Swapping side chains on a minibinder for a lipoprotein carrier

The target was the outer-membrane lipoprotein carrier protein from an unclassified member of the Acidobacteriota.

Target sequence: MVLRAPGAPGAAAGSAAGGAPPVPADAVSEARKVEEALNGLKGFVASFTQTVDSPGLPRPQIEKGTVYLLRPGRMRWQYDVPRGKLAVADGRTTYVYLPEERQVLVAPLDREGTRTGISFLLGRADLIGAFSITWGRGPEGGARPLMLTPRTPKPEYQYLLVTTGPDHLVRGLTVVDPLGSRVSYRFDHVRLVDALDDDLFRFEAPEGVETENIAPP

Starting binder: MKYSYLSFFEITIFRTLLELKKSMKKNKEAKEAFEKYVEYFREAYKDDPDKKYAFEKIVETVERIRR

All structures and binding effects described here were computed, and none was measured.

In the first step, the binder with leucine 20 to methionine, alanine 30 to valine and arginine 64 to methionine was predicted to underperform the starting design. In helix 1, Met20 only grazed the target loop where leucine had rested on Gly56 and Leu57. In helix 2, Val30 touched that loop but lacked alanine's backbone hydrogen bond to Gly56. In helix 3, Met64 gave up salt bridges to the target's Glu210 and Glu212. Any of these losses could have mattered, and the start remained the working design.

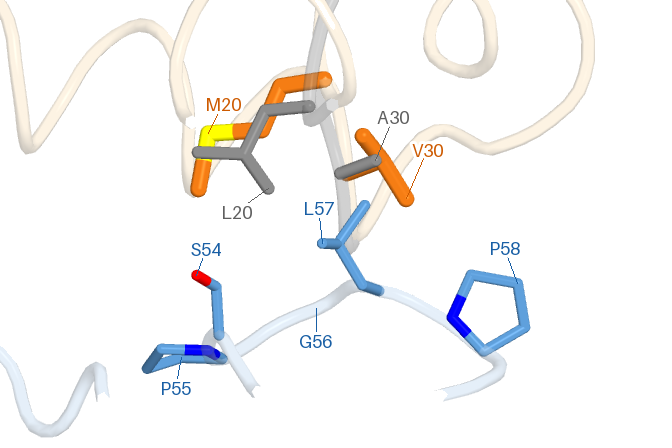
Leucine 20 to methionine and alanine 30 to valine beside target residues Ser54 to Pro58, with old side chains gray, new ones orange and the target's residues blue. Dashes in these pictures mark polar contacts in a single prediction; the discussion ignores those that don't recur across predictions.

Calculations indicated that the next swaps, tyrosine 3 to methionine, lysine 36 to leucine and arginine 67 to tryptophan, were roughly neutral toward complex formation. All three original residues had been marginal to the interface. Met3, near the binder's N-terminus, made no lasting contact, while Leu36 in helix 2 met the target's Leu179 and the terminal Trp67 met its Glu101. The added contacts brought no evident gain, and the swaps were dropped.

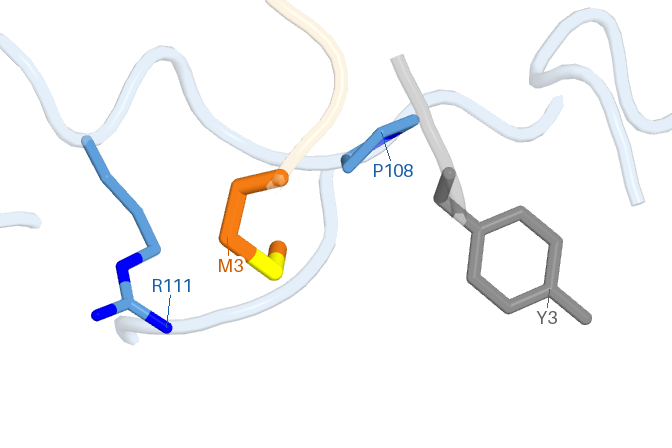
Tyrosine 3 to methionine near the target's Pro108 and Arg111, with the old binder superimposed on the new pose.

With tyrosine 37 to valine and aspartate 50 to methionine, predicted binding held about steady. Tyr37, in helix 2, had hydrogen-bonded to the target's Asp177 and Ser181, whereas valine kept only the contact with Leu179. Met50, in helix 3, lay against the target's Pro216 as aspartate had. The tyrosine's hydrogen bonds thus seemed dispensable, though neither swap was kept.

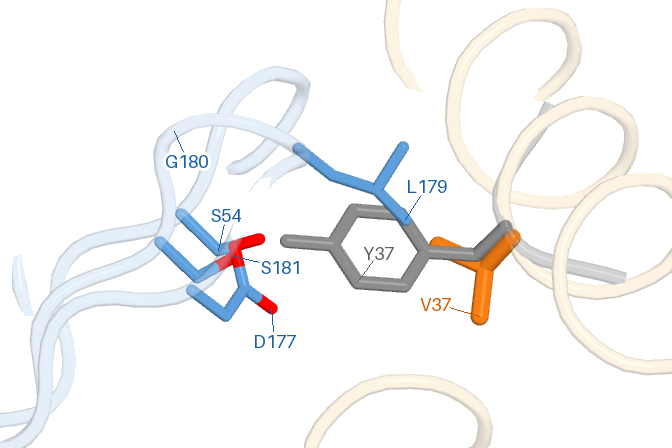
Tyrosine 37 to valine among the target's Asp177, Leu179 and Ser181.

According to the prediction, tyrosine 53 to methionine, arginine 64 to asparagine and arginine 67 to asparagine left the binder about as good at holding the target. Tyr53, in helix 3, had covered the target's tail from Ile214 to Pro217, yet none of the new residues kept a stable contact. The contacts did not explain this tolerance, but it cast doubt on Arg64's lost salt bridges as the cause of the first step's decline. The working design stood.

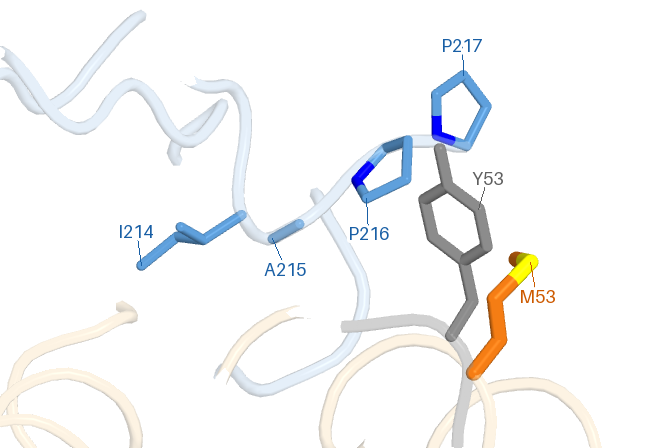
Tyrosine 53 to methionine beside the target's Ile214 to Pro217.

Computed affinity after phenylalanine 8 to tyrosine, isoleucine 11 to leucine and isoleucine 13 to glutamate stood about level with that of the working design. Phe8, just before helix 1, had nestled against the target's Ile118, Val175 and Tyr185. Tyrosine instead lay on Ala87 and Val96 and used its hydroxyl to bond to Tyr79. The binder's positions 11 and 13 stayed peripheral. One set of contacts had apparently replaced another of similar worth, and nothing was carried forward.

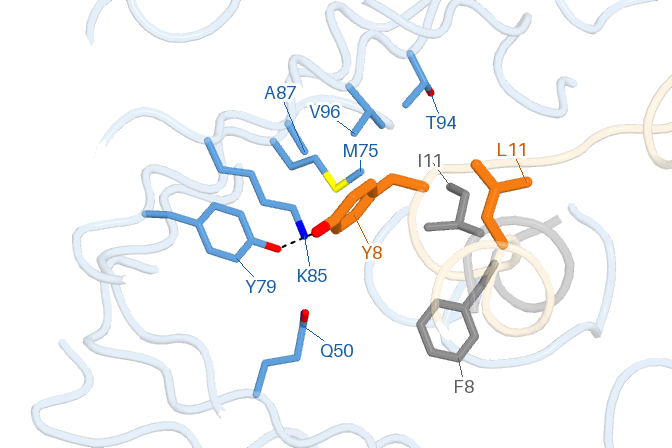
Phenylalanine 8 to tyrosine and isoleucine 11 to leucine near the target's Tyr79, Ala87, Thr94 and Val96, with the old binder overlaid on the new pose.

Benchmarked against the working design, the variant with phenylalanine 9 to proline and tyrosine 37 to glutamate ranked higher for predicted binding. Phe9 had touched the target's Glu156, Tyr157 and Val175. Proline sat against Met75 and Ile118, with a backbone hydrogen bond to Tyr185, and the binder's Phe8 shifted toward Met75 and Thr94. Proline suits the start of a helix and may have helped seat this segment. Glu37 kept the contact with the target's Leu179 and the bond to Ser181, despite the like charge of nearby Asp177. Neither swap could be credited alone, and both entered the working design.

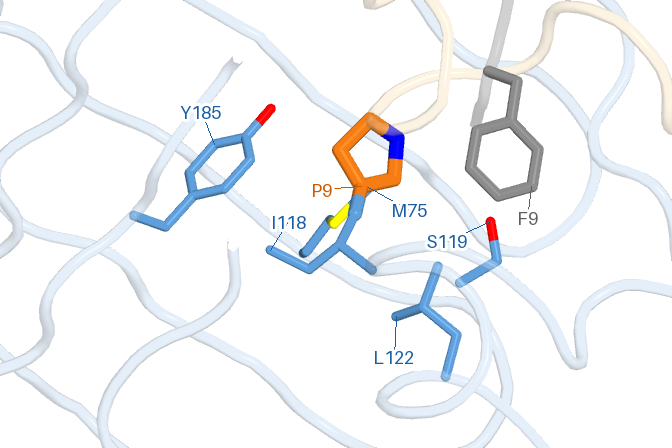
Phenylalanine 9 to proline among the target's Met75, Ile118 and Tyr185, with the old binder overlaid on the new pose.

The binder with glutamate 29 to lysine and threonine 61 to methionine was predicted to roughly match this new working design. Position 29, in helix 2, only brushed the target's Gly56 with either charge. In helix 3, Met61 retained threonine's contacts with the target's Gln103 and Leu105 and also reached Glu212. The longer reach earned no evident benefit, and both swaps were set aside.

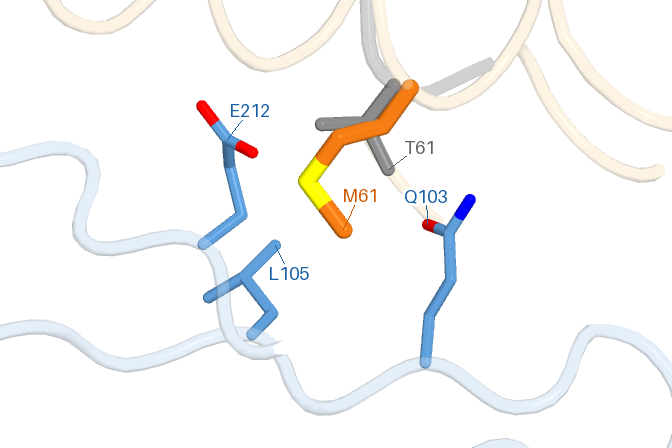
Threonine 61 to methionine beside the target's Gln103, Leu105 and Glu212.

Phenylalanine 8 to methionine with tyrosine 45 to phenylalanine was calculated to be about neutral toward complex formation. Met8 left the ring's site around the target's Met75 and Val96 for Gly117, Ile118 and Tyr185, another largely nonpolar surface. Phe45, in helix 2, still rested on the target's Pro155 and Glu156 but had no hydroxyl to bond to the glutamate. That bond appeared inessential, and the working design was unchanged.

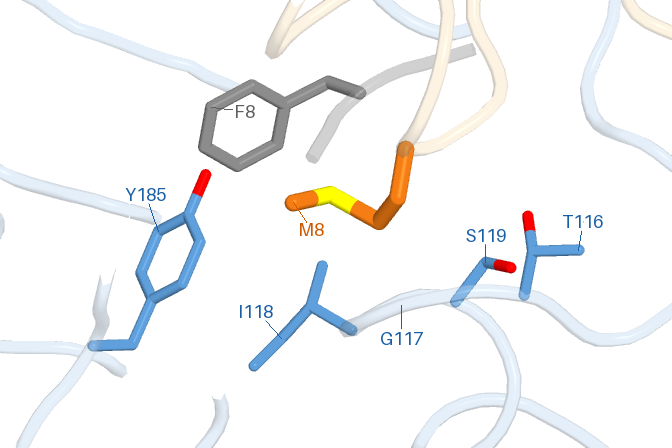
Phenylalanine 8 to methionine near the target's Gly117, Ile118 and Tyr185, with the old binder superimposed on the new pose.

With glutamate 29 to glutamine, lysine 36 to tyrosine and aspartate 50 to lysine, predicted binding weakened. Locally little was lost: Gln29 still grazed the target's Gly56, Tyr36 gained contact with Leu179, and Lys50 stayed on Pro216. Elsewhere, the binder's Arg15 lost its salt bridge to Glu63, and its Tyr40 lost a hydrogen bond to the backbone of Pro155. The cost may therefore have been indirect. The swaps were discarded.

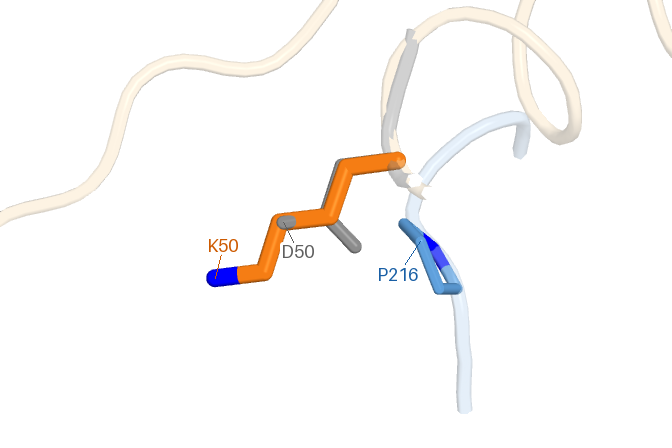
Aspartate 50 to lysine next to the target's Pro216.

Arginine 15 to methionine and tyrosine 45 to glutamine made the binder, by prediction, scarcely better or worse at holding the target. Arg15, in helix 1, had paired with the target's Glu63 but also lay near its positive Lys85. Methionine removed both attraction and repulsion, which may have offset each other. Gln45 only skimmed the target's Pro155 and Glu156, so even the ring there seemed optional. Neither swap was adopted.

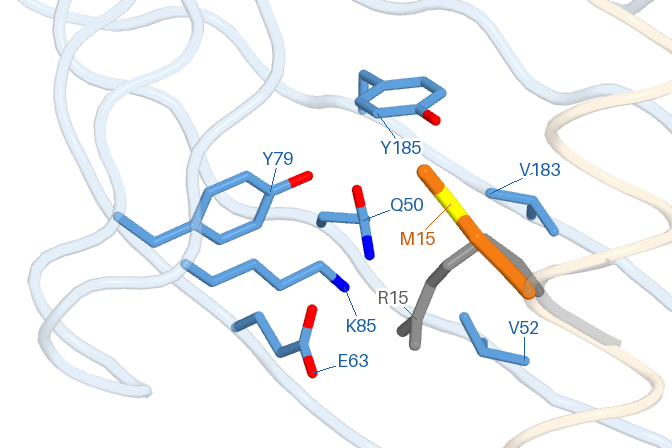
Arginine 15 to methionine near the target's Val52, Glu63 and Lys85.

Modelled affinity after serine 4 to alanine and glutamate 19 to aspartate stood below that of the working design. Position 4, in the N-terminal loop, hardly met the target either way. In helix 1, the shorter Asp19 kept the target's Leu57 and Gln61 but no longer reached Val52. It also escaped the like charge of Glu63, so lost packing was a plausible cause, though the swaps were not separated. Both were dropped.

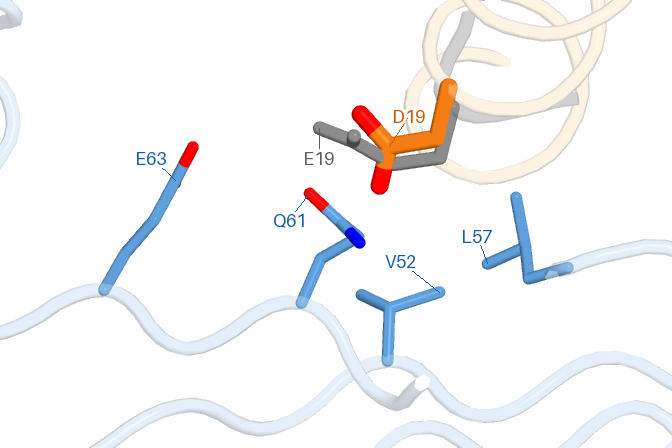
Glutamate 19 to aspartate among the target's Val52, Leu57, Gln61 and Glu63.

Set against the working design, the variant with tyrosine 45 to valine, lysine 51 to proline and isoleucine 58 to lysine ranked lower for predicted binding. Val45 kept only the target's Pro155, and Pro51 gave up a salt bridge to Glu156, so that glutamate lost two partners at once. Proline might also have strained helix 3, where Lys58 now placed a charged side chain against the target's nonpolar Ile214. The binder's Tyr40 again lost its bond to Pro155. None of the swaps was retained.

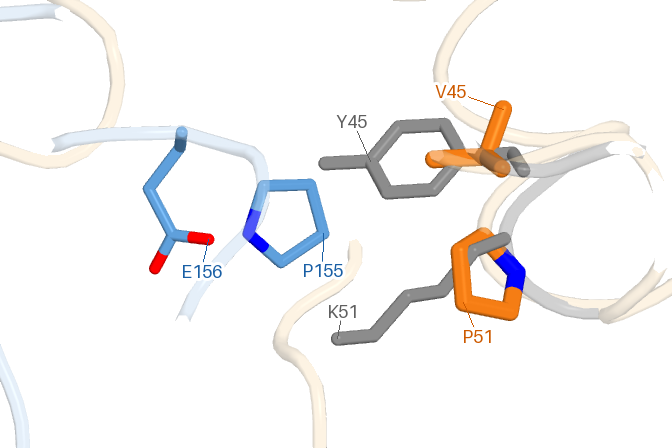
Tyrosine 45 to valine and lysine 51 to proline beside the target's Pro155 and Glu156.

The binder with leucine 18 to asparagine and glutamate 29 to lysine was also predicted to underperform the working design. Position 18 had no stable target contact before or after, and Lys29 just brushed the target's Gly56. Since Lys29 had been tolerated earlier, suspicion fell on Asn18. Asparagine is more polar than leucine and a poorer helix former, so it may have unsettled helix 1. The pair was discarded.

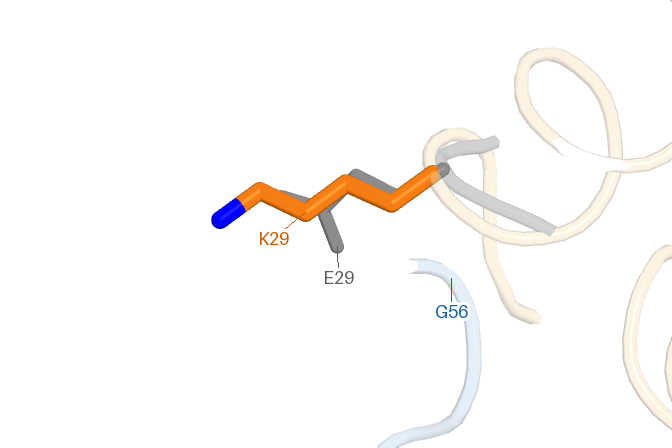
Glutamate 29 to lysine near the target's Gly56.

Calculations indicated that arginine 15 to lysine and arginine 64 to tyrosine were close to neutral toward complex formation. Lys15 exchanged the salt bridge to the target's Glu63 for hydrogen bonds to Gln50 and Tyr185. Tyr64 replaced its salt bridges with packing on the target's Gln103 and Glu210 and a hydrogen bond to the latter. These looked like even trades, and the working design stayed.

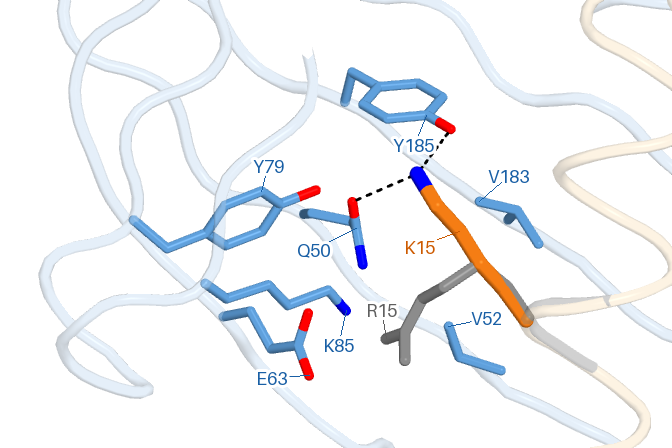
Arginine 15 to lysine near the target's Gln50, Glu63 and Tyr185.

With proline 9 to phenylalanine and glutamate 10 to leucine, computed binding held roughly steady. The restored Phe9 returned to the target's Glu156, Tyr157 and Val175, while Leu10 traded a hydrogen bond to Ser119 for nonpolar contact with Ile214. Either proline was not essential to the earlier gain or leucine made up for its removal. The working design kept Pro9 and Glu10.

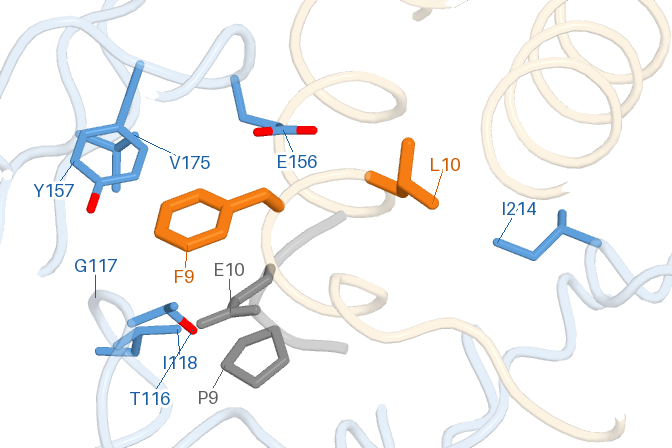
Proline 9 to phenylalanine and glutamate 10 to leucine near the target's Glu156, Tyr157, Val175 and Ile214, with the old binder overlaid on the new pose.

According to the prediction, arginine 15 to tryptophan, asparagine 27 to serine and arginine 64 to lysine made the binder better at holding the target. Trp15 gave up the salt bridge to Glu63 and lay against the target's Lys85 and Val96. A broad, uncharged ring can cover a lysine's hydrocarbon stem without repelling its tip, perhaps offering what methionine and lysine had not. The binder's Leu6 also gained contacts with the target's Thr94, Val96 and Leu105. Ser27, in the loop after helix 1, stayed marginal, and Lys64 kept only the salt bridge to Glu210. All three swaps joined the working design, with their separate contributions unknown.

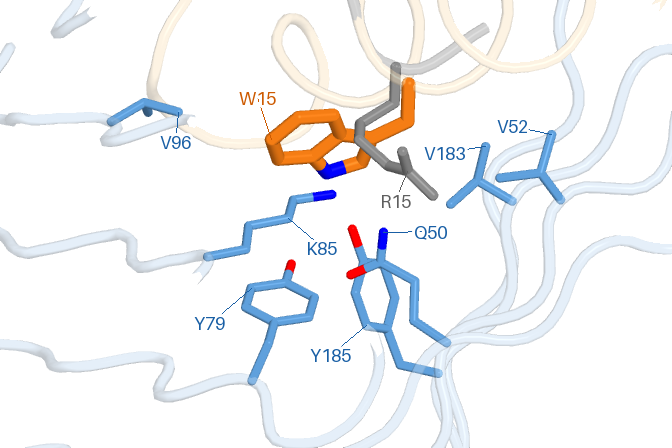
Arginine 15 to tryptophan among the target's Tyr79, Lys85 and Val96.

Predicted affinity after tyrosine 3 to phenylalanine and glutamate 37 to arginine stood about level with that of the updated working design. Phe3 sat more loosely on the target's Pro216 than tyrosine had. Arg37 turned the like-charge encounter with the target's Asp177 into a salt bridge and kept Leu179, but lost the bond to Ser181. Charge matching here gave no evident net gain, and neither swap was kept.

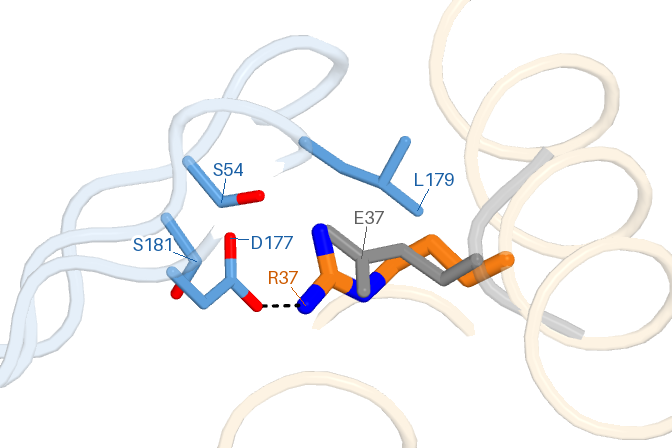
Glutamate 37 to arginine beside the target's Asp177, Leu179 and Ser181.

The best design overall thus carried Pro9, Trp15, Ser27, Glu37 and Lys64. It ranked far above the start for predicted binding, and its interface was modelled with confidence.

Final binder: MKYSYLSFPEITIFWTLLELKKSMKKSKEAKEAFEKEVEYFREAYKDDPDKKYAFEKIVETVEKIRR

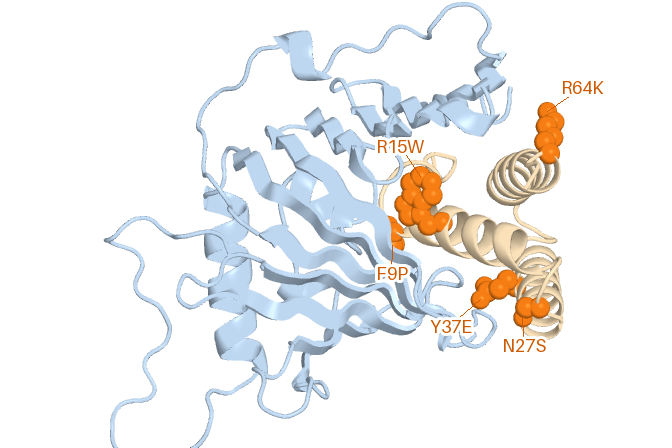
The final complex, with the target pale blue, the binder pale orange and the side chains that differ from the start shown as orange spheres.

The predictions favored a binder that laid nonpolar side chains on the target's strands. The binder's Leu6, Phe8, Pro9, Thr12 and Phe14 covered residues including Trp77, Val96, Leu105, Val175 and Tyr185, and a large aromatic at position 15 covered Lys85 and Val96. Near the target's Gly56 and Leu57, the favored design kept the long Glu19, Leu20 and the small Ala30. Around the target's Pro155 and Glu156 it kept Tyr40 with its hydrogen bond and the positive Lys51, and against Ile214 the nonpolar Ile58. Positions 37, 45 and 64 accepted varied side chains, and individual salt bridges were often replaceable.

The changes to avoid, all seen only in combination with others, were shortening Glu19, replacing Leu20 while enlarging Ala30, removing both polar partners of the target's Glu156 along with proline and charge in helix 3, and making Leu18 polar. The predictions also disfavored Gln29, Tyr36 and Lys50 together, and gave little reward for simply adding contacts at the edge of the interface.